# Redesigning a nanobody against PqqD, swap by swap

The target, bacterial pyrroloquinoline quinone biosynthesis protein PqqD: MLNKKLKLSPSVLKRFEPSVGYCFYNARNKACINTDYTSGTIVAALDGTLSVKEVLDILLENNKDVSSETLKEKLVNIFETLLKEEFLDEID

The starting binder, a 124-residue nanobody: QVQLQESGGGLVQAGGSLRLSCATSTHIFSGNDMAWFRQAPGKEREFVAVLHRLLGKTDYANSVKNRFTISRDNAKNTVYLQMNSLKPEDTAVYYCAAEGPLVIGKDGQGDANWGQGTQVTVSS

A model of the two together, with the target as the first chain:
């Protein structure tokens, strides 16, 4: 996971939803998934230029009081979930 | 027991200013994104502003940009919403919310901690 470069799939529409954060709709498989505002901001900015490791390192550099293992677990879980549901594309 | 306490609401003339406060515990304050939402009569609750815990930045709804400012006082475990150039359309109950960052799924946003709300009424 950490070496993967991820991009928001072109089939995904994003919408800001009151009271829920971001809603992502995948037109390819008609799936819907919600994230908090921080996660949605990160995911919407994925364009394949950064690896998962690089995203994690940016977050850790700006949050030195946060456990690296906790942040890694949460971030990987989000990206694995979105990759499995085809919201994200892996760039080779 | 209520973990988030809003205060500072009231009646104000259009063009006026108010500052809302949201006091909380050290644990909630330091561990979560802190946000303001509002709900006008007959409307759904809407996002106003957020302090992102992990991104080190603030975001605002377009309707309040350049008029409202979210800030914090770490010594008091308090988040503020400074509201300037108030309009009648800003009339609503304002809620403080704490939400853990990096949550995904249909249920993730439903677990936010909400305050009781404070009424803001802007007269024309």
């Amino acid at each position: 996971m950490l070496n993967k470069k991820l991009k928001l799939s072109p089939s995904v529409l994003k919408r800001f939803e009151p009271s829920v954060g971001y809603c992502f709709y995948n037109a390819r498989n008609k799936a819907c998934i919600n994230t908090d505002y921080t996660s949605g901001t990160i995911v919407a900015a994925l364009d394949g230029t950064l690896s998962v490791k690089e995203v994690l390192d940016i977050l850790l550099e700006n949050n030195k009081d946060v456990s690296s293992e906790t942040l890694k677990e949460k971030l990987v879980n989000i990206f694995e979930t979105l990759l499995k549901e085809e919201f994200l594309d892996e760039i080779d | 027991q209520v973990q988030l306490q809003e205060s500072g609401g009231g009646l104000v003339q259009a063009g006026g200013s108010l500052r809302l406060s949201c006091a909380t515990s050290t644990h909630i304050f330091s561990g979560n994104d802190m946000a303001w939402f509002r709900q006008a009569p007959g409307k759904e609750r809407e996002f106003v502003a957020v302090l992102h815990r992990l991104l080190g930045k603030t975001d605002y709804a377009n309707s309040v940009k350049n008029r409202f400012t979210i800030s914090r006082d770490n010594a008091k475990n308090t988040v503020y919403l400074q509201m300037n150039s108030l309009k009648p359309e800003d009339t609503a109950v304002y809620y403080c919310a704490a939400e853990g960052p990096l949550v995904i799924g249909k249920d993730g946003q439903g677990d936010a901690n909400w305050g009781q709300g404070t009424q803001v009424t802007v007269s024309s």

The site on PqqD includes the stretch from Phe16 to Gly21, a strand from Ile33 to Thr35, and Asp36, which leads into a helix beginning at Tyr37. Beside these lie a loop bearing Asn63 and Asp65 and a helical face running from Leu71 to Leu82.

All structures and binding outcomes here are computed predictions, not measurements. Residues are numbered sequentially along each chain, without an antibody numbering scheme. Each step makes swaps in the nanobody and compares the result with the working design, the best so far. The starting design cannot be placed reliably on the target, so its contacts are unknown.

## Step 1: Val103Ile + Ile104Trp

Both swaps enlarge hydrophobic side chains in CDR3, the third binding loop. When they are introduced, predicted binding declines. The variant also lacks a reliable placement, so no contacts explain the loss, and the starting design stays.

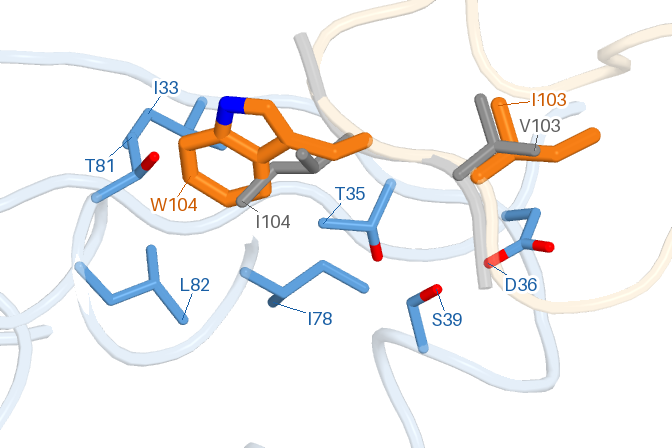
Val103Ile + Ile104Trp near target Ile33, Thr35 and Ile78, with old side chains gray, new ones orange and target residues blue. Only one of the repeated predictions is pictured each time, with dashes for its possible hydrogen bonds; the text goes by what most predictions agree on, which may be fewer bonds.

## Step 2: Leu54Asp + Lys57Ser + Leu102Asp + Gly105Glu

These swaps add acids to CDR2 and CDR3 and remove a CDR2 lysine. With them in place, the binder is predicted to underperform the working design, and they are dropped. Its position remains uncertain, though trading leucines for charges may sacrifice useful hydrophobic surface.

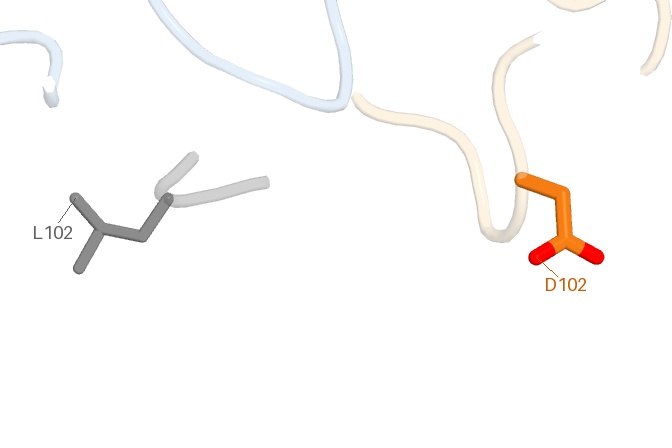
Leu102Asp, with the old binder laid onto the new pose and no target residue close enough to draw.

## Step 3: Leu55Ser

This swap replaces a CDR2 leucine with a small polar residue. Next to the working design, the variant is predicted to bind worse, so Leu55 stays. The lone change suggests that leucine is useful here, but no trustworthy pose shows why.

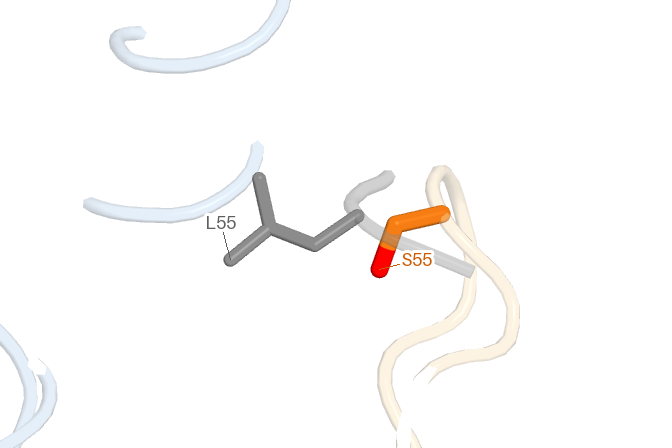
Leu55Ser, with the old binder laid onto the new pose and no target residue near enough to show.

## Step 4: Arg53Gly + Gly100Ser + Leu102Val + Lys106Arg

CDR2 loses an arginine side chain while CDR3 takes three milder changes. When they are introduced, predicted binding falls, and the set is discarded. The placement is still unresolved, leaving the cause unknown.

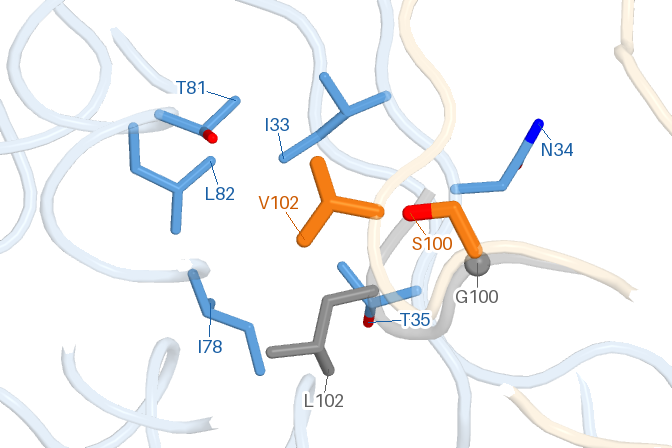
Gly100Ser and Leu102Val near target Ile33, Thr35 and Ile78, with the old binder laid onto the new pose.

## Step 5: His52Phe + Leu54Val + Glu99Asp + Leu102Trp

CDR2 and CDR3 each receive a larger aromatic residue and a shortened side chain. With these in place, the binder is expected to underperform the starting design, which is retained. Again there are no dependable contacts to interpret.

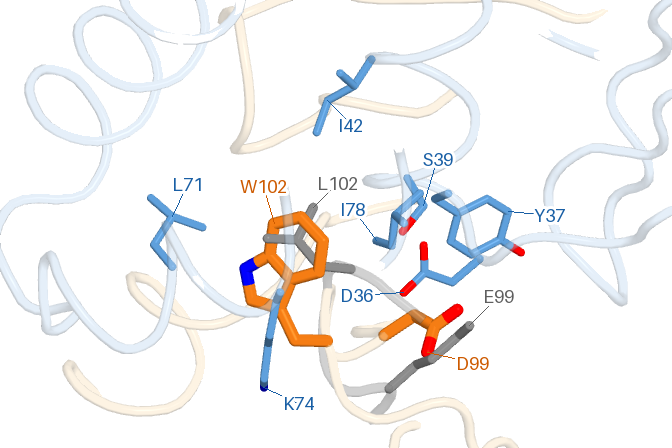
Glu99Asp and Leu102Trp near target Asp36, Tyr37, Leu71 and Ile78.

## Step 6: Gly100Pro

This CDR3 swap exchanges the most flexible residue for the most constrained. The variant is predicted to bind better and becomes the working design.

The nanobody now has a credible pose, yet Pro100 only grazes the target's Asp36. The benefit is therefore probably indirect, perhaps from restricting the loop to shapes that suit the site.

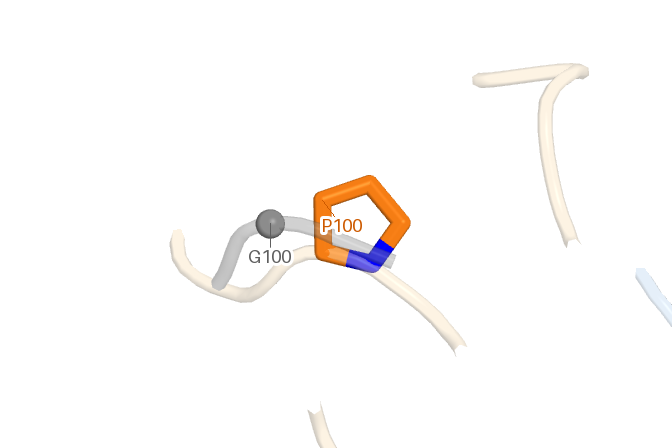
Gly100Pro, with no target residue close enough to draw.

## Step 7: Asp33Ser + Leu55Trp + Ile104Asp + Gly105Asn

In CDR1, Asp33 hydrogen-bonds to target Thr38 and sits near the like-charged Asp36. Leu55 rests on target Thr38, Thr41 and Ile42. Ile104 nestles among target Ile33, Thr35, Ile78, Thr81 and Leu82, while Gly105 pairs its backbone with that of target Asn34.

When the swaps are introduced, predicted binding drops sharply, and they are rejected. The reliable pose is gone. Putting aspartate into the largely hydrophobic pocket around Ile104 is a plausible cause, though untested alone.

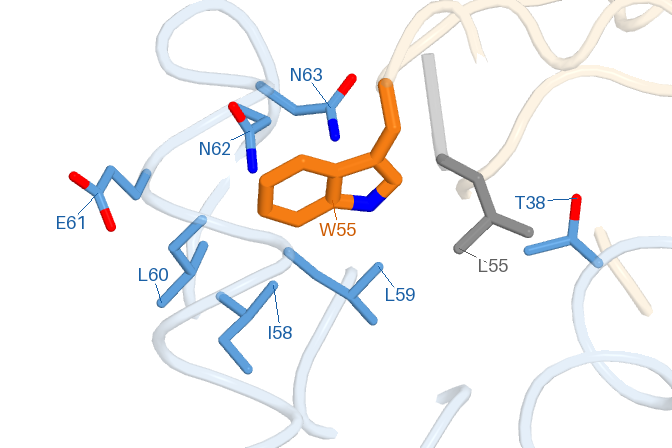
Leu55Trp near target Thr38, Leu59 and Asn63, with the variant laid onto the earlier design's pose.

## Step 8: Pro100Arg + Val103Thr + Gly108Val + Gln109Tyr

In CDR3, Pro100 skims target Asp36, and Val103 hydrogen-bonds to that residue through its backbone. Gly108 brushes target Val20 and Asn34, and Gln109 leans on Val20. With the swaps in place, the binder is predicted to outbind the working design, and all four carry forward.

Thr103 keeps the backbone bonds and also packs against Asp36. Val108 meets target Thr35 and Asp36, and Tyr109 spreads over target Ser19, Val20 and Tyr37. This broader coverage may explain the gain, although no swap is isolated. Arg100 makes as little contact as proline did, so proline's rigidity is evidently dispensable in this combination.

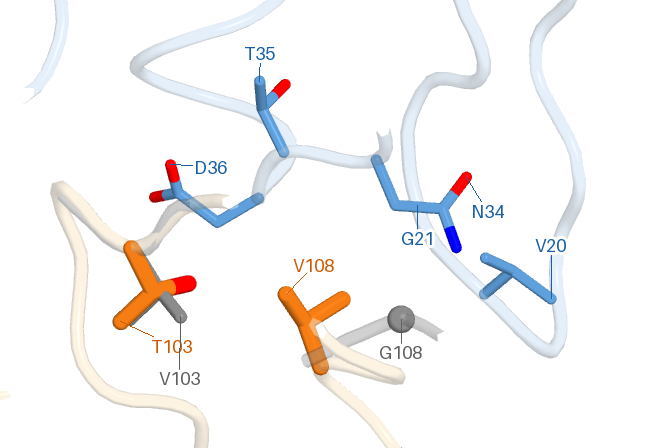
Val103Thr and Gly108Val beside target Val20, Asn34, Thr35 and Asp36.

## Step 9: Phe29Leu + Glu99Arg

Phe29 in CDR1 has no consistent target contact, and Glu99 in CDR3 lightly touches target Asp36 and Tyr37. Next to the working design, the variant is predicted to bind better, so both swaps are kept.

Leu29 remains uninvolved, whereas Arg99 hydrogen-bonds to the backbone of target Pro18. That bond and the removal of an acid near Asp36 make position 99 the likelier contributor, though the pair is only tested together.

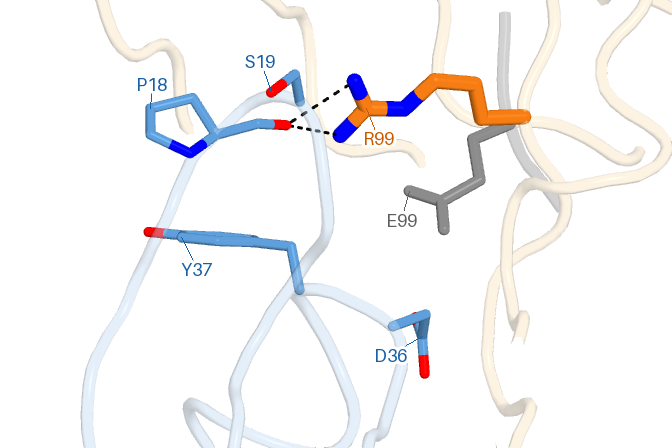
Glu99Arg with target Pro18, Ser19, Asp36 and Tyr37.

## Step 10: His52Trp + Leu55Val

In CDR2, His52 lies against target Tyr37, and Leu55 covers target Tyr37, Thr38 and Thr41. When both are swapped, predicted binding declines, and the pair is set aside.

Trp52 reaches target Gly21, Asp36 and Tyr37, but the shorter Val55 misses Thr41. Elsewhere, Tyr109 leaves target Ser19 while other CDR3 contacts form. These mixed changes do not settle which swap is costly.

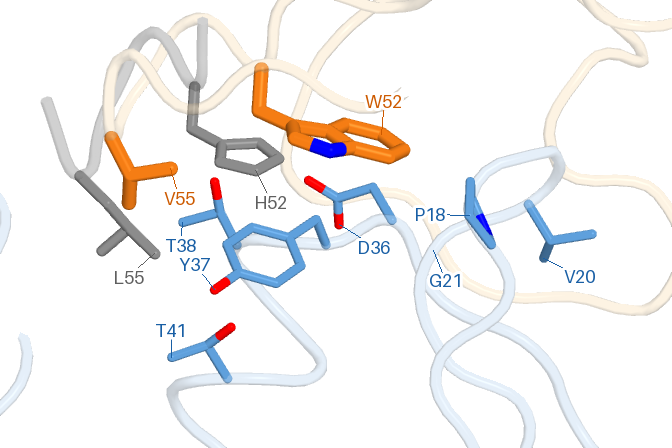
His52Trp + Leu55Val near target Gly21, Asp36, Tyr37, Thr38 and Thr41.

## Step 11: Ala112Phe

Ala112 in CDR3 has no lasting contact with the target. With phenylalanine in its place, the binder is predicted to underperform the working design, so alanine stays.

Phe112 does reach target Tyr37, and Arg99 gains contacts. However, Leu54 loses target Leu71 and Tyr109 loses target Ser19. The added ring may nudge the binder away from a better fit.

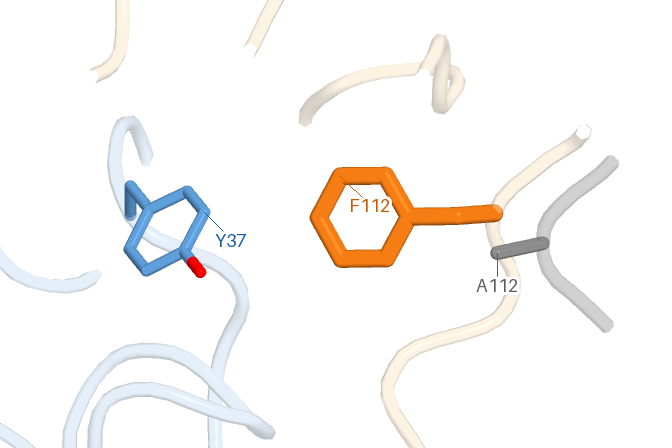
Ala112Phe beside target Tyr37.

## Step 12: Arg53Lys + Leu54Pro + Pro101Ile + Gly105Asp

Arg53 hydrogen-bonds to target Asn63 and forms a salt bridge with Asp65. Leu54 packs against target Thr38, Asn63 and Leu71, and its backbone bonds to Asn63. Pro101 grazes target Asp36 and Lys74, and Gly105 pairs with target Asn34. The variant is predicted to bind far worse and is discarded.

Lys53 keeps a bond to Asn63 but loses the salt bridge. Pro54, which has no backbone NH to donate, retains only Thr38, and Leu55 slips off target Thr38 and Thr41. Ile101 and Asp105 add packing on target Thr38 and Ile33 respectively, apparently too little to offset the disrupted CDR2.

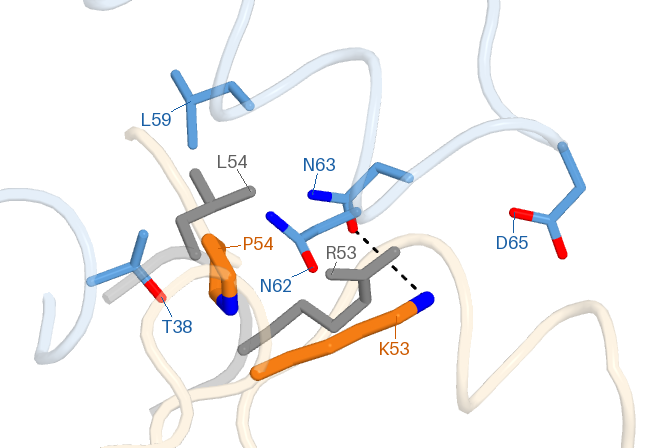
Arg53Lys and Leu54Pro near target Thr38, Asn63 and Asp65, with the old binder laid onto the new pose.

## Step 13: Leu54Tyr + Leu102Ile + Lys106Arg + Tyr109Asn

Leu54 sits against target Thr38, Asn63 and Leu71. Leu102 packs on target Thr38, Leu71, Lys74 and Ile78, with a backbone bond to Asp36. Lys106 bonds through its backbone to target Asn34. Tyr109 covers target Ser19, Val20 and Asp36 and bonds to the Tyr37 backbone. When the swaps are introduced, predicted binding declines, and none is kept.

Tyr54 preserves leucine's contacts and adds target Val66, while Ile102 trades Ile78 for Leu75. Arg106 loses the bond to Asn34, and Asn109 offers only a bond to the Ser19 backbone. The last two changes look the most costly.

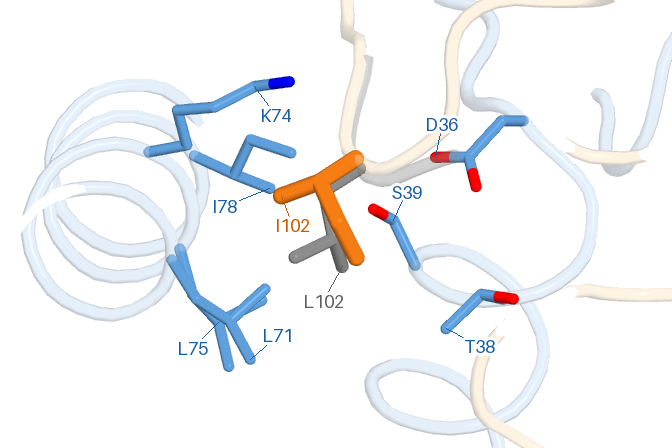
Leu102Ile among target Thr38, Leu71, Lys74, Leu75 and Ile78.

## Step 14: His52Trp

His52 contacts target Tyr37, and this time it is the only residue changed. With tryptophan in place, the binder is predicted to outbind the working design and replaces it.

Trp52 packs against both Phe16 and Tyr37 of the target, probably because its larger ring can span the two aromatics. Binder Lys57 also gains a hydrogen bond to Tyr37, although Tyr109 leaves target Ser19. Since step 10 differs only by Leu55Val, the valine accounts for that predicted setback.

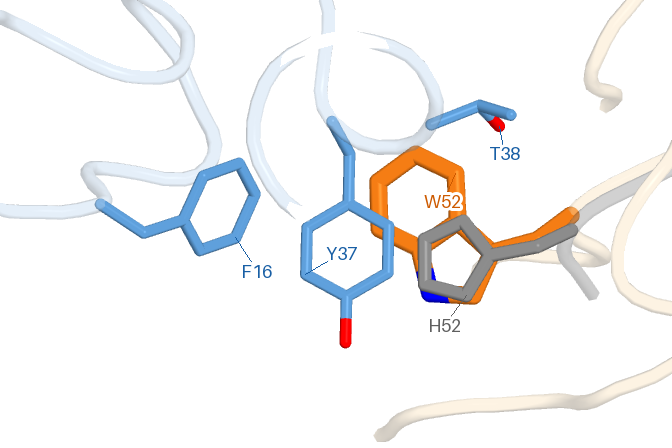
His52Trp beside target Phe16, Tyr37 and Thr38.

## Step 15: Arg99Ile + Leu102Tyr

Arg99 bonds to the backbone of target Pro18. Leu102 fits against target Leu71, Lys74 and Ile78 and makes a backbone bond to Asp36. Next to the working design, the variant is predicted to bind much worse and is rejected.

Ile99 rests on target Tyr37 without arginine's bond, and Tyr102 scarcely reaches target Thr38. The binder shifts, forming some new contacts but breaking those from CDR2 to target Phe16 and Leu71, along with Arg53's bond to Asn63. Tyrosine may be too bulky for leucine's niche, though either swap could drive the movement.

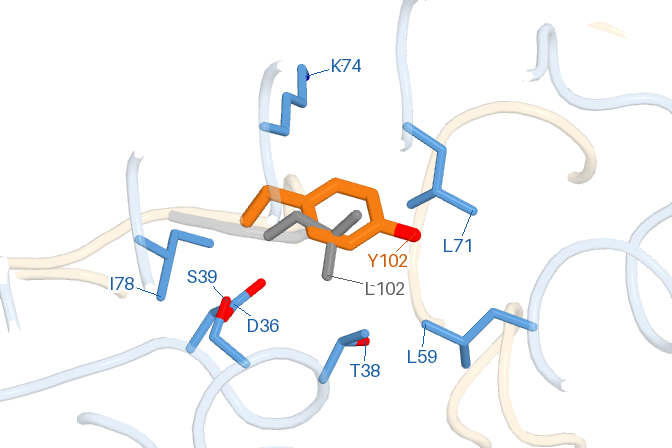
Leu102Tyr with target Thr38, Leu71, Lys74 and Ile78.

## Step 16: Leu55Phe + Arg99Tyr

Leu55 lies on target Tyr37 and Thr38, and Arg99 holds its bond to target Pro18. When both become aromatic, predicted binding falls steeply, and the swaps are dropped.

Phe55 sits on target Thr41 and Ile42 instead, while Tyr99 finds no stable partner. The pose moves, separating Leu102 from target Leu71 and breaking the bonds from Lys57 to target Tyr37 and from Lys106 to target Asn34. As in step 15, losing Arg99 accompanies a shift, which hints at an anchoring role.

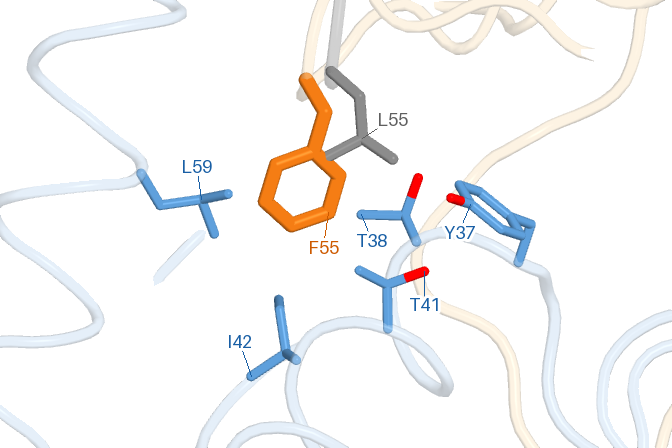
Leu55Phe near target Tyr37, Thr38, Thr41 and Ile42.

## Step 17: Leu54Lys + Thr103Ile + Ile104Val + Val108Arg

Leu54 contacts target Thr38, Asn63 and Leu71, and Thr103 makes backbone bonds with target Asp36. Ile104 fills its pocket between strand and helix, and Val108 rests on target Asn34 and Thr35. With the swaps in place, the binder is predicted to fall far short of the working design, which stands.

No dependable pose remains. Charges at two packing positions and a smaller residue in the pocket could all contribute.

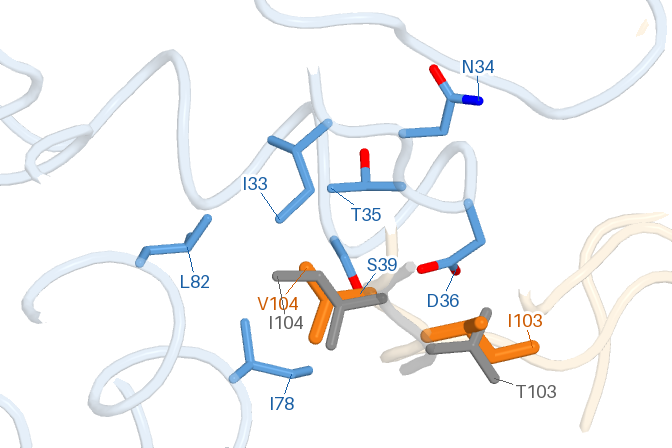
Thr103Ile and Ile104Val near target Ile33, Thr35, Asp36 and Ile78.

## Step 18: Asp33Arg + Lys57Phe + Leu102Ile + Thr103Asp

Binder Asp33 lies near target Asp36, and Lys57 bonds to target Tyr37. Leu102 packs against the target's Leu71 helix, and both it and Thr103 make backbone bonds to Asp36. The variant is predicted to bind far worse and is discarded.

It cannot be placed reliably. Arg33 might ease a repulsion, but Asp103 would bring a new acid beside Asp36, and Phe57 cannot supply lysine's hydrogen bond.

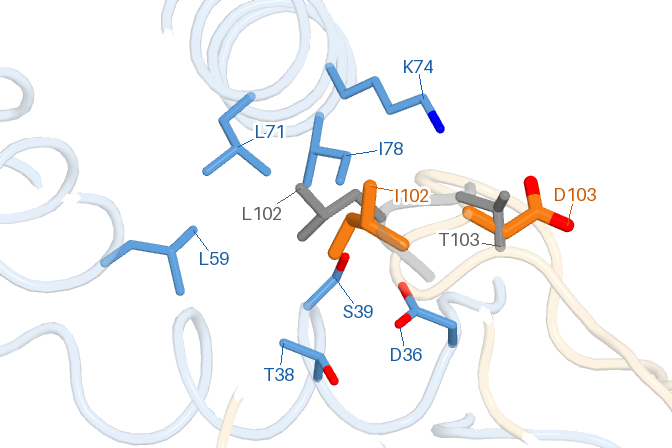
Leu102Ile and Thr103Asp near target Asp36, Leu71 and Ile78, with the variant laid onto the earlier design's pose.

## The resulting design

The best design overall comes from step 14: QVQLQESGGGLVQAGGSLRLSCATSTHILSGNDMAWFRQAPGKEREFVAVLWRLLGKTDYANSVKNRFTISRDNAKNTVYLQMNSLKPEDTAVYYCAARRPLTIGKDVYGDANWGQGTQVTVSS

It carries Phe29Leu + His52Trp + Glu99Arg + Gly100Arg + Val103Thr + Gly108Val + Gln109Tyr. It is predicted to bind far better than the start, through a confidently modelled interface that also includes framework Phe47 against target Pro18.

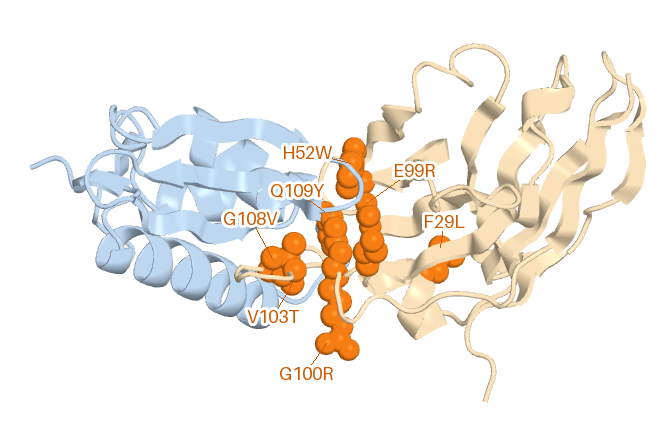
The whole final complex, with the target pale blue, the binder pale orange and side chains that differ from the start as orange spheres.

## What PqqD wants from a binder

The predictions favor a CDR3 whose backbone, from positions 102 to 106, hydrogen-bonds along target Asn34 to Asp36. Aliphatic side chains anchor this stretch, with Leu102 against target Leu71, Lys74 and Ile78, and Ile104 between target Ile33, Thr35, Ile78 and Leu82. Around them, the favored combination has a small Thr103, a compact Val108, an aromatic Tyr109 over target Val20, and Arg99 donating a bond to the target's Pro18 backbone. Position 100 does better with proline than with glycine, and later accommodates arginine.

In CDR2, the models favor tryptophan at 52 across target Phe16 and Tyr37, arginine at 53 for target Asn63 and Asp65, leucines at 54 and 55 around target Thr38, and a hydrogen-bonding Lys57.

They argue against shrinking Leu55 or placing phenylalanine at 112. Less certainly, because the evidence comes from combined swaps, they disfavor charges at the packing positions, proline at 54, large rings at 55, 102 or 104, new acids beside target Asp36, and the loss of Arg99.